The surface covered by this binder lies on the phosphatase-like domain of a beta-lactamase hydrolase-like protein from Hyphomicrobium. It consists mainly of two helices and a strand, with small or nonpolar side chains scattered among charged ones. The binder is a 70-residue miniprotein that presents two helices to it. All structures here are computed, and every effect on binding is inferred from those models rather than measured.

Target sequence: MEIKELGENLFVAAQISPSDLETLAARGFRSVISNRPDGEAPDQASFADISREAHRNGMEVRYIPVVASKISPDDVSAFRLALAALPKPILAYCRTGTRSTFLWALSEAASRSLEEIATRANAAGYDLKNIETRLQEMASQRQSQNVEG

Starting binder sequence: QRRLSASERERELERLERIYRIAQRPYRFLIEDAARSGLSGEERERYLRFIYELQLRDERVYREALRRVQ

Folding the sequences together gives this model.
Amino acid sequence: MEIKELGENLFVAAQISPSDLETLAARGFRSVISNRPDGEAPDQASFADISREAHRNGMEVRYIPVVASKISPDDVSAFRLALAALPKPILAYCRTGTRSTFLWALSEAASRSLEEIATRANAAGYDLKNIETRLQEMASQRQSQNVEG
Amino acid sequence: QRRLSASERERELERLERIYRIAQRPYRFLIEDAARSGLSGEERERYLRFIYELQLRDERVYREALRRVQ
């Protein structure tokens, strides 16, 4: 199981299995977020199975399933709130880690430079090209809303 | 610091409600799954309590956000 660091106490991975929860707990992880909708593959561990194993290992869990082309602003907000509320360190996963990385990058766009976000994602092995325009728009939106106030 | 206008407040309340509904969606599913899961009665009760505690934490976060708007 390859685990990659993105932010302060946030890590991402590809799909995990229920048996991975014991390993994650032994490594000190306190929370897991699933970003992968159930039923994408026939051999995919369900969120319910992950949740039961998280409970057995004293870990908190959240389910924020997304499809990469359909990540809404509400999904990003939910992810950001989960990162703030959950006990750390946190592991987020989907099929490959890409969607979890996109959610992290979009959630950080208001408070962190796009250069730093890209640097951290690239160091973890993830390419943000597919959301680059959206990241730029989110930064511009913040400035426009300040003027309206 | 700065007070929101009435229209800004209403918009923010609607946003918070949507986010809360997103956070709550999986819990109904997990509760139903626990009923079908083959867990022992005692283990199932502990797991349902775990789910309810996740729900309570989300509700607390939502309530705190509501206070800042209202």

Initially, the binder's first helix runs from target Asp74, Ser77 and Ala78, past Tyr63, to Phe47 and Ala48. Its second helix meets target Ser51, Arg52 and His55 and the strand at Glu60 to Arg62. Each step alters the working design, the best obtained so far, and is compared with it. All changes are in the binder, and target residues are identified as such.

In the first variant, Leu54Val with Arg57Tyr, predicted recognition of the target is much poorer. Both positions originally lie against target Glu60, with which Arg57 forms a salt bridge. The changes shorten one side chain and remove the other's charge, but the variant cannot be placed reliably on the target, so their effects cannot be separated. The starting design is kept.

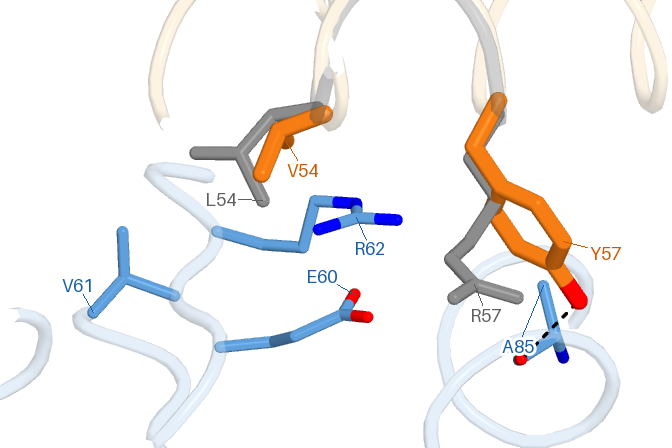
Leu54Val and Arg57Tyr near target Glu60, Val61 and Arg62, with old side chains in gray, new ones in orange and target residues in blue. Here and below, any dashes link polar atoms that lie close in one sampled model; some don't hold up in repeat predictions, and the text doesn't count them.

The next step is Tyr27Arg, and predicted binding worsens sharply. Tyr27, in the first helix, only grazes target Arg62. An arginine here would bring two positive charges together, a plausible cause, although the modelled complex is too uncertain to confirm it. The change is dropped.

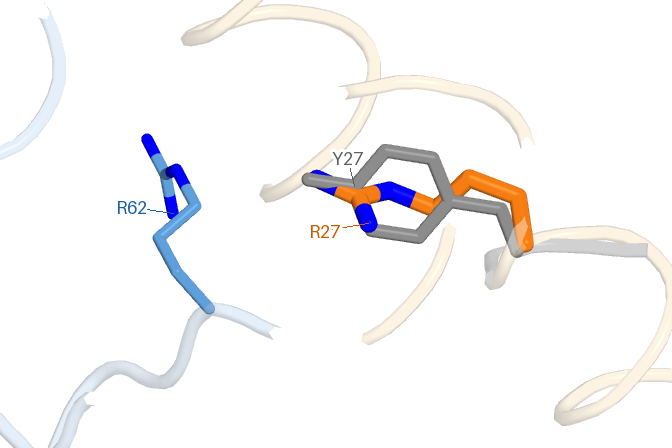
Tyr27Arg beside target Arg62.

With Ile19Phe, Phe29Leu, Leu30Phe and Leu39Tyr, the modelled association seems to deteriorate greatly. The original residues cover target Ser77 and Ala78 (Ile19), Ala48 (Phe29), Phe47, Ala48 and Ser51 (Leu30), and Arg52 (Leu39). The new rings may be too bulky for these places, but no dependable arrangement emerges, and the set is discarded.

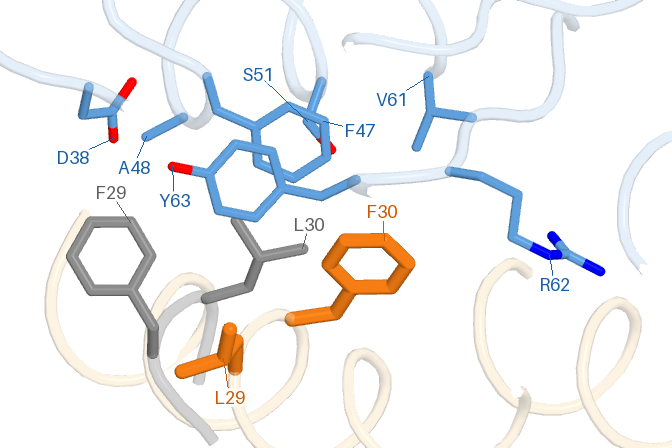
Leu30Phe and Phe29Leu with target Phe47, Ala48, Ser51 and Tyr63.

In the variant combining Arg18Leu, Leu30Glu, Tyr47Glu and Leu54Phe, predicted recognition is far weaker. It gives up the salt bridge from Arg18 to target Asp74 and the ring of Tyr47, which hydrogen-bonds to target Ser51 and rests against Arg52 and His55. It also replaces nonpolar Leu30 with a charge. Any of these could matter, and the binder's placement becomes uncertain. None is kept.

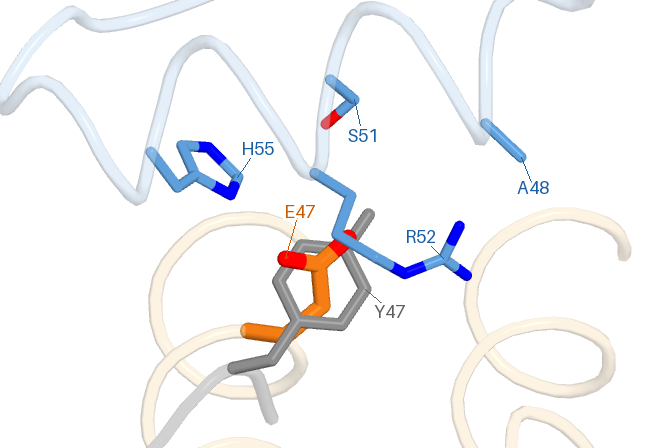
Tyr47Glu among target Ala48, Ser51, Arg52 and His55.

For Phe50Val with Arg57Gln, the computed consequence is a large loss of binding. Phe50, in the second helix, lies against target His55 and Val61, which a short valine would probably struggle to reach, and glutamine cannot preserve the salt bridge to target Glu60. The prediction yields no trustworthy complex, and the pair is set aside.

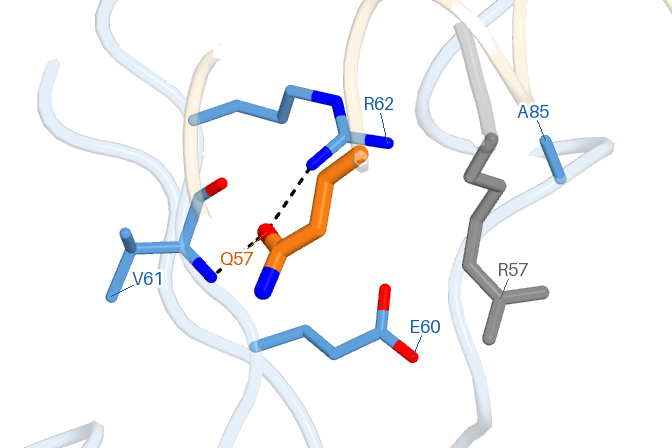
Arg57Gln near target Glu60, Val61, Arg62 and Ala85.

With Ile22Leu, Leu30Met, Glu43Gln and Asp58Glu, the predicted association seems to weaken severely. Beforehand, Ile22 touches target Asp74, Leu30 sits by target Phe47, Glu43 brushes target Arg56, and Asp58 pairs with target Arg62. These chemically mild changes leave no reliable model, and the contacts do not explain why. The starting design remains in use.

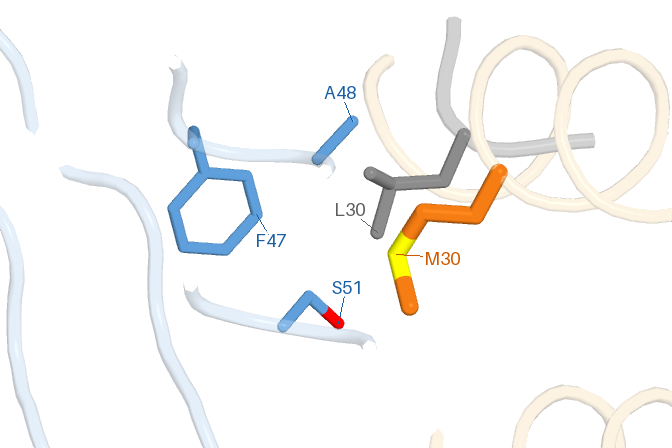
Leu30Met against target Phe47, Ala48 and Ser51.

In the Phe50Trp and Leu54Gln variant, predicted recognition is better. The larger ring at position 50 stays against target His55 and now meets Glu60 in place of Val61. Gln54 keeps leucine's contact with target Glu60 while adding hydrogen bonds to the target's Val61 backbone and Arg62. An amide seems well suited to this polar stretch of strand, though the credit belongs to the pair. Both changes enter the working design.

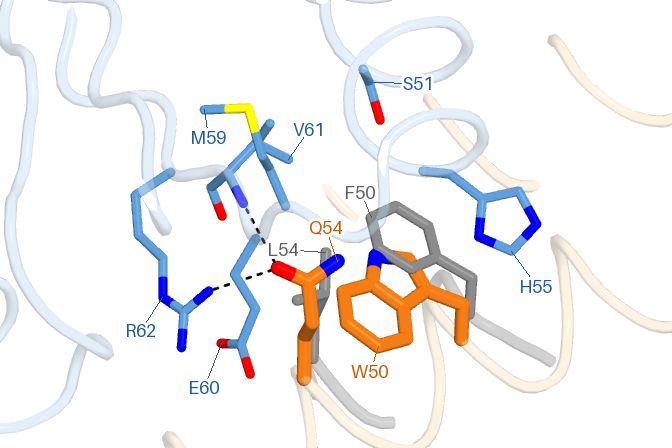
Phe50Trp and Leu54Gln with target His55, Met59, Glu60, Val61 and Arg62.

The following step combines Arg2Ala, Asp33Lys, Tyr47Arg and Asp58Glu, and predicted binding falls steeply. Arg2 is marginal to the interface, but Asp33 forms a salt bridge with target Arg52, and Tyr47 lies against that same residue. Making both positive probably invites repulsion, although the variant's position is too uncertain to show it. These changes are abandoned.

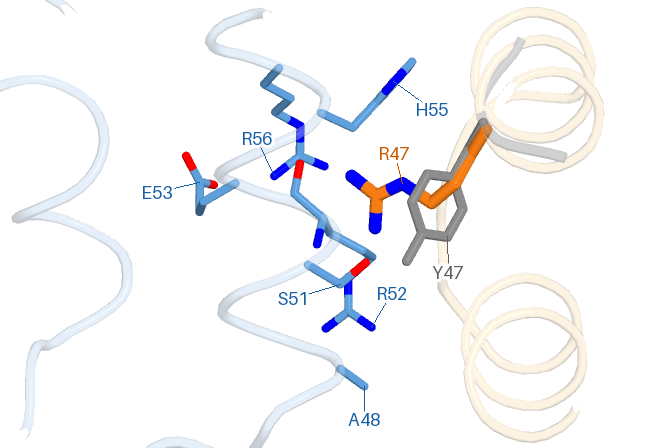
Tyr47Arg, with the variant overlaid on the earlier design's pose, near target Ser51, Arg52, His55 and Arg56.

With Tyr27Phe alone, the modelled association seems to improve greatly. Without its hydroxyl, the ring goes from skimming target Arg62 to resting firmly against it. Elsewhere, binder Val61 gains contact with target Ala84, while Ile19 loses target Ala78. An aromatic face is a good partner for arginine, and the distant shifts suggest that the binder also settles a little differently. Phe27 is carried forward.

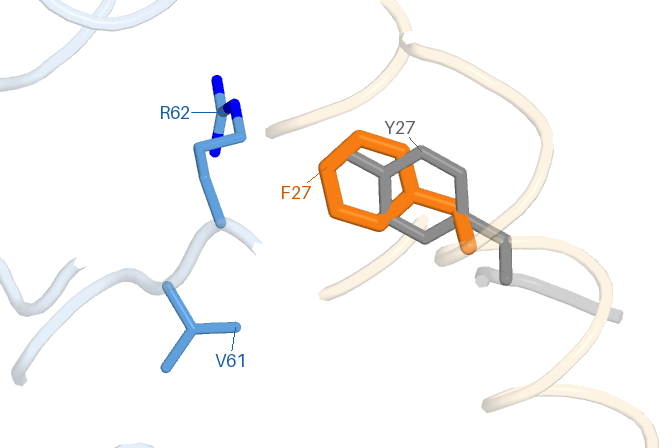
Tyr27Phe beside target Val61 and Arg62.

In the Arg46Ser and Gln54Asp variant, predicted recognition is much poorer. Ser46 gains a hydrogen bond to target His55 and Asp54 a salt bridge to target Arg62. However, Asp54 loses glutamine's backbone hydrogen bond and brings negative charge close to target Glu60, while Trp50 loses its contacts with target Met59 and Glu60. The losses apparently outweigh the gains, and neither change is retained.

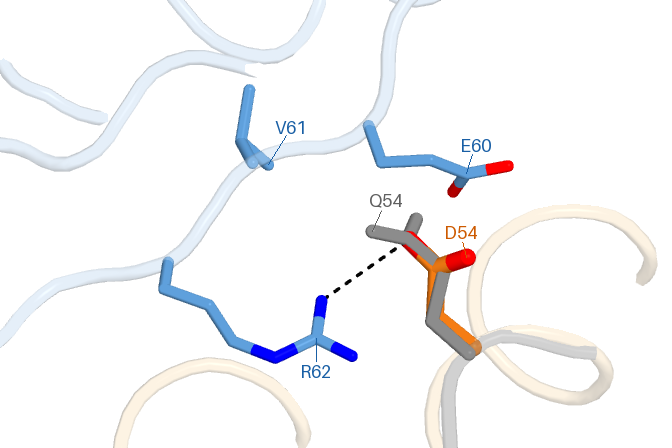
Gln54Asp with target Glu60, Val61 and Arg62.

Next come Ile19Ala and Leu39Met, and predicted binding holds. Alanine keeps contact with target Ser77 and exchanges Asp74 for Ala78, which Ile22 now also reaches, while Arg15 loses a hydrogen bond to target Ser77. Met39 covers target Arg52 as leucine does. Bulk at position 19 appears dispensable, but the working design is unchanged.

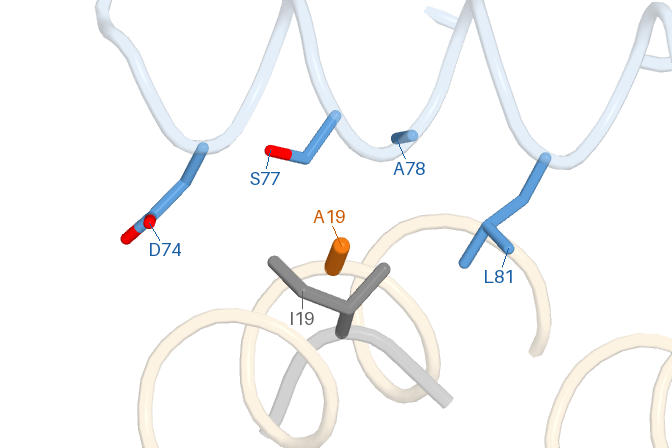
Ile19Ala near target Asp74, Ser77, Ala78 and Leu81.

With Arg15Thr, Ile19Ala, Ala23Leu and Arg28Gln, the computed association seems to improve. Whereas Ala23 scarcely reaches target Leu81, Leu23 nestles against the target's Ile64, Ala78 and Leu81. Ala19 again meets target Ser77 and Ala78, and Leu16 and Ile22 gain contacts with target Leu81 and Ala78, respectively. Thr15 gives up the hydrogen bond to target Ser77, and position 28 stays clear of the interface. Fuller coverage of the nonpolar patch is the likeliest explanation, though Leu23 is not tested alone. All four changes are adopted.

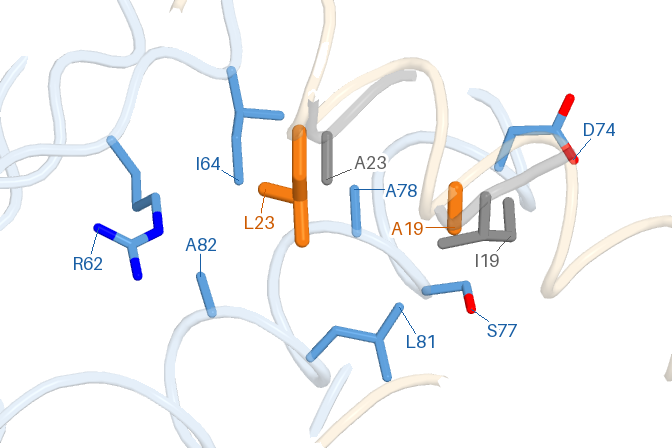
Ile19Ala and Ala23Leu with target Ile64, Ser77, Ala78 and Leu81.

In the Ile22Leu and Pro26Met variant, predicted recognition is intact. Met26 extends proline's contact with target Tyr63 to Phe47 and Arg62, but Leu22 lets go of target Asp74 and Ala78, and Leu30 loses target Ala48. Gains and losses may cancel, and the pair is not taken up.

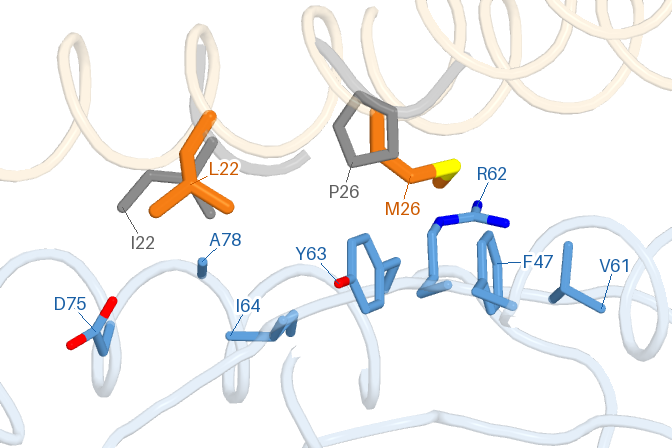
Ile22Leu and Pro26Met near target Phe47, Arg62, Tyr63 and Ala78.

For Phe27Trp, the prediction is that binding stays about level. The larger ring still lies against target Arg62 and also reaches target Val61, with no evident benefit. The position seems to have room for either aromatic residue, and Phe27 stays.

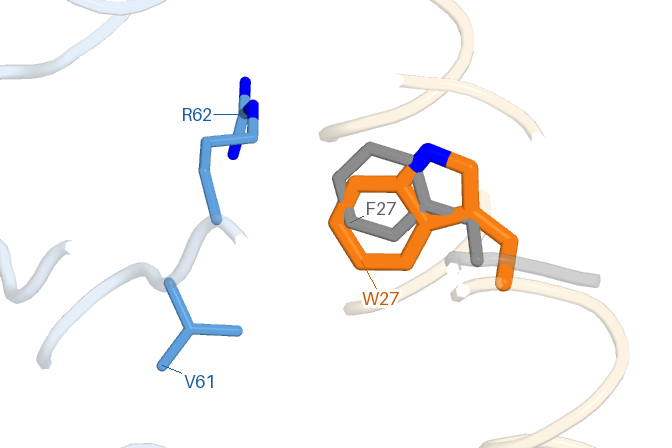
Phe27Trp beside target Val61 and Arg62.

With Glu43Ala, the modelled association seems to hold. The change removes a salt bridge that Glu43 makes with target Arg56 in the working design, and Trp50 loses contact with target Glu60. Such a peripheral ion pair probably contributes little, as water competes for both charges. With nothing gained, Glu43 is kept.

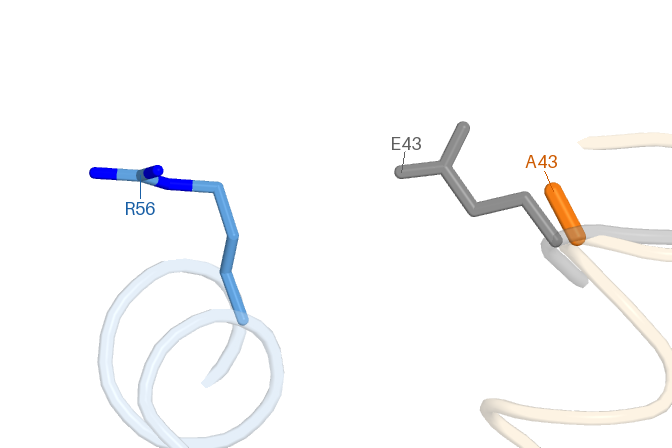
Glu43Ala opposite target Arg56.

In the Arg3Glu and Trp50Arg variant, predicted recognition is essentially unchanged. Position 3, in the binder's opening loop, loses contact with target Asn146. Trp50 by now spans target Ser51, Ala54, His55 and Met59 to Val61, with a hydrogen bond to the Met59 backbone, whereas Arg50 retains only His55. New contacts from Asp33 to target Ala48 and from Gln54 to target Arg62 may compensate, but hardly explain such tolerance. The working design stands.

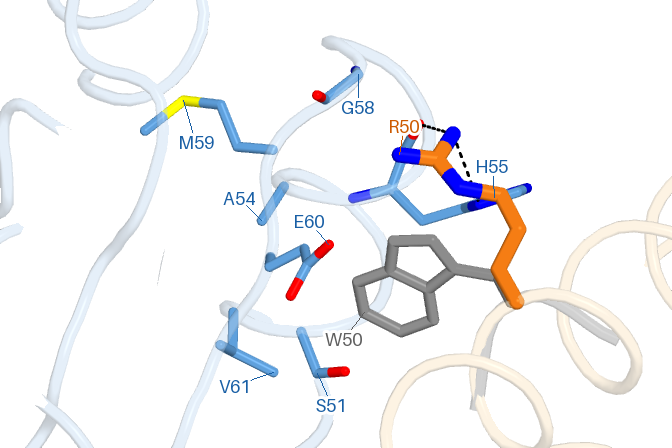
Trp50Arg among target Ser51, Ala54, His55, Met59, Glu60 and Val61.

When Phe27Tyr accompanies Trp50Arg, predicted binding again holds. Arg50 keeps only target His55. Tyr27 now hydrogen-bonds to target Arg62, while Gln54 switches its hydrogen bond from that residue to target His55. Tyrosine thus carries no obvious cost here, suggesting that phenylalanine's earlier advantage depends on the surrounding residues. Neither change is carried forward.

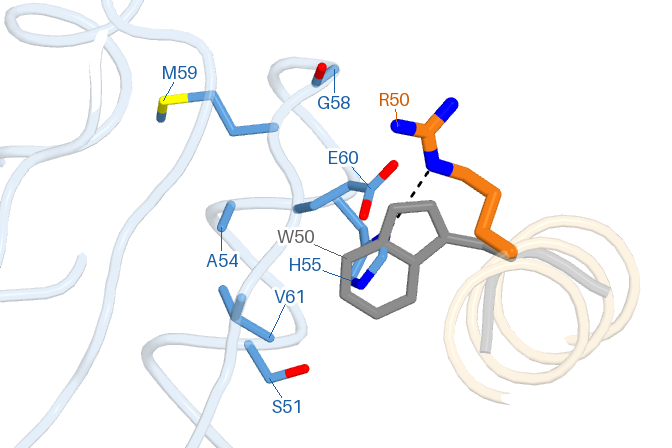
Trp50Arg near target Ala54, His55, Met59 and Glu60.

With Leu4Pro, Leu30Gly, Glu43Ile and Gln54Arg, the predicted association seems to deteriorate sharply. Gly30 abandons target Phe47, Ala48 and Ser51, and glycine tends to destabilize helices. Arg54 forms a salt bridge with target Glu60 but loses glutamine's hydrogen bonds to the strand. Pro4 and Ile43 make no lasting target contact, Tyr47 loses target Arg52, and Trp50 loses its backbone hydrogen bond. Positions 30 and 54 are the likeliest causes, though neither is isolated, and the variant is rejected.

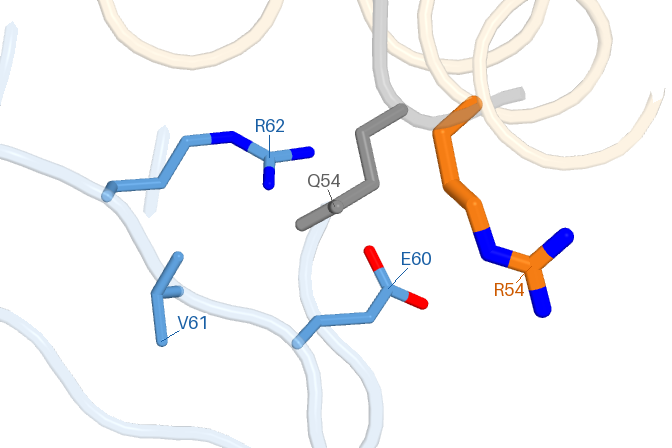
Gln54Arg with target Glu60, Val61 and Arg62.

The best design overall therefore carries Arg15Thr, Ile19Ala, Ala23Leu, Tyr27Phe, Arg28Gln, Phe50Trp and Leu54Gln. Its interface is modelled with confidence, and it is predicted to bind far better than the starting design.

Final binder sequence: QRRLSASERERELETLERAYRILQRPFQFLIEDAARSGLSGEERERYLRWIYEQQLRDERVYREALRRVQ

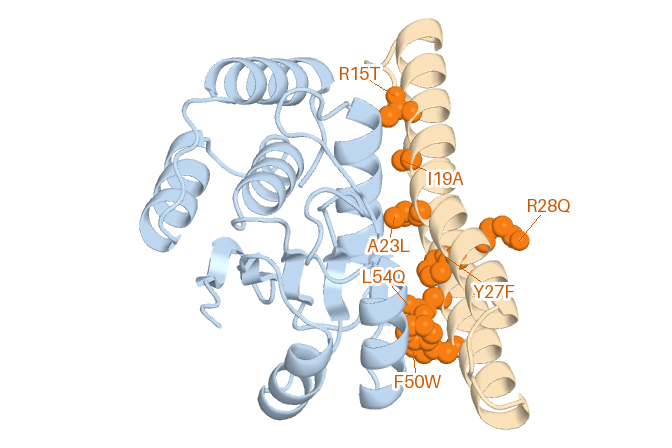
The whole final complex, with the target in pale blue, the binder in pale orange and side chains that differ from the start as orange spheres.

The predictions favor a binder that covers the target's nonpolar patches and meets its strand with uncharged side chains. On the first helix, this means leucine at 23 against target Ile64, Ala78 and Leu81, with alanine sufficing at 19; an aromatic ring at 27, most clearly phenylalanine, against target Arg62; and leucine at 30 by target Phe47. On the second, it means tyrosine at 47 by target Ser51 and His55, and glutamine at 54 bonding to the strand. Tryptophan at 50 fits broadly, although arginine is tolerated, and the salt bridge from Glu43 is dispensable.

The models also favor retaining the ion pairs from binder Arg18, Asp33, Arg57 and Asp58 to target Asp74, Arg52, Glu60 and Arg62, respectively, although these residues, like Leu30 and Tyr47, are only ever changed alongside others. The clearest thing to avoid is arginine at 27. Combined changes also argue against positive charge facing target Arg52, replacing Leu30, and either charge at 54, where the target presents an acid and a base close together.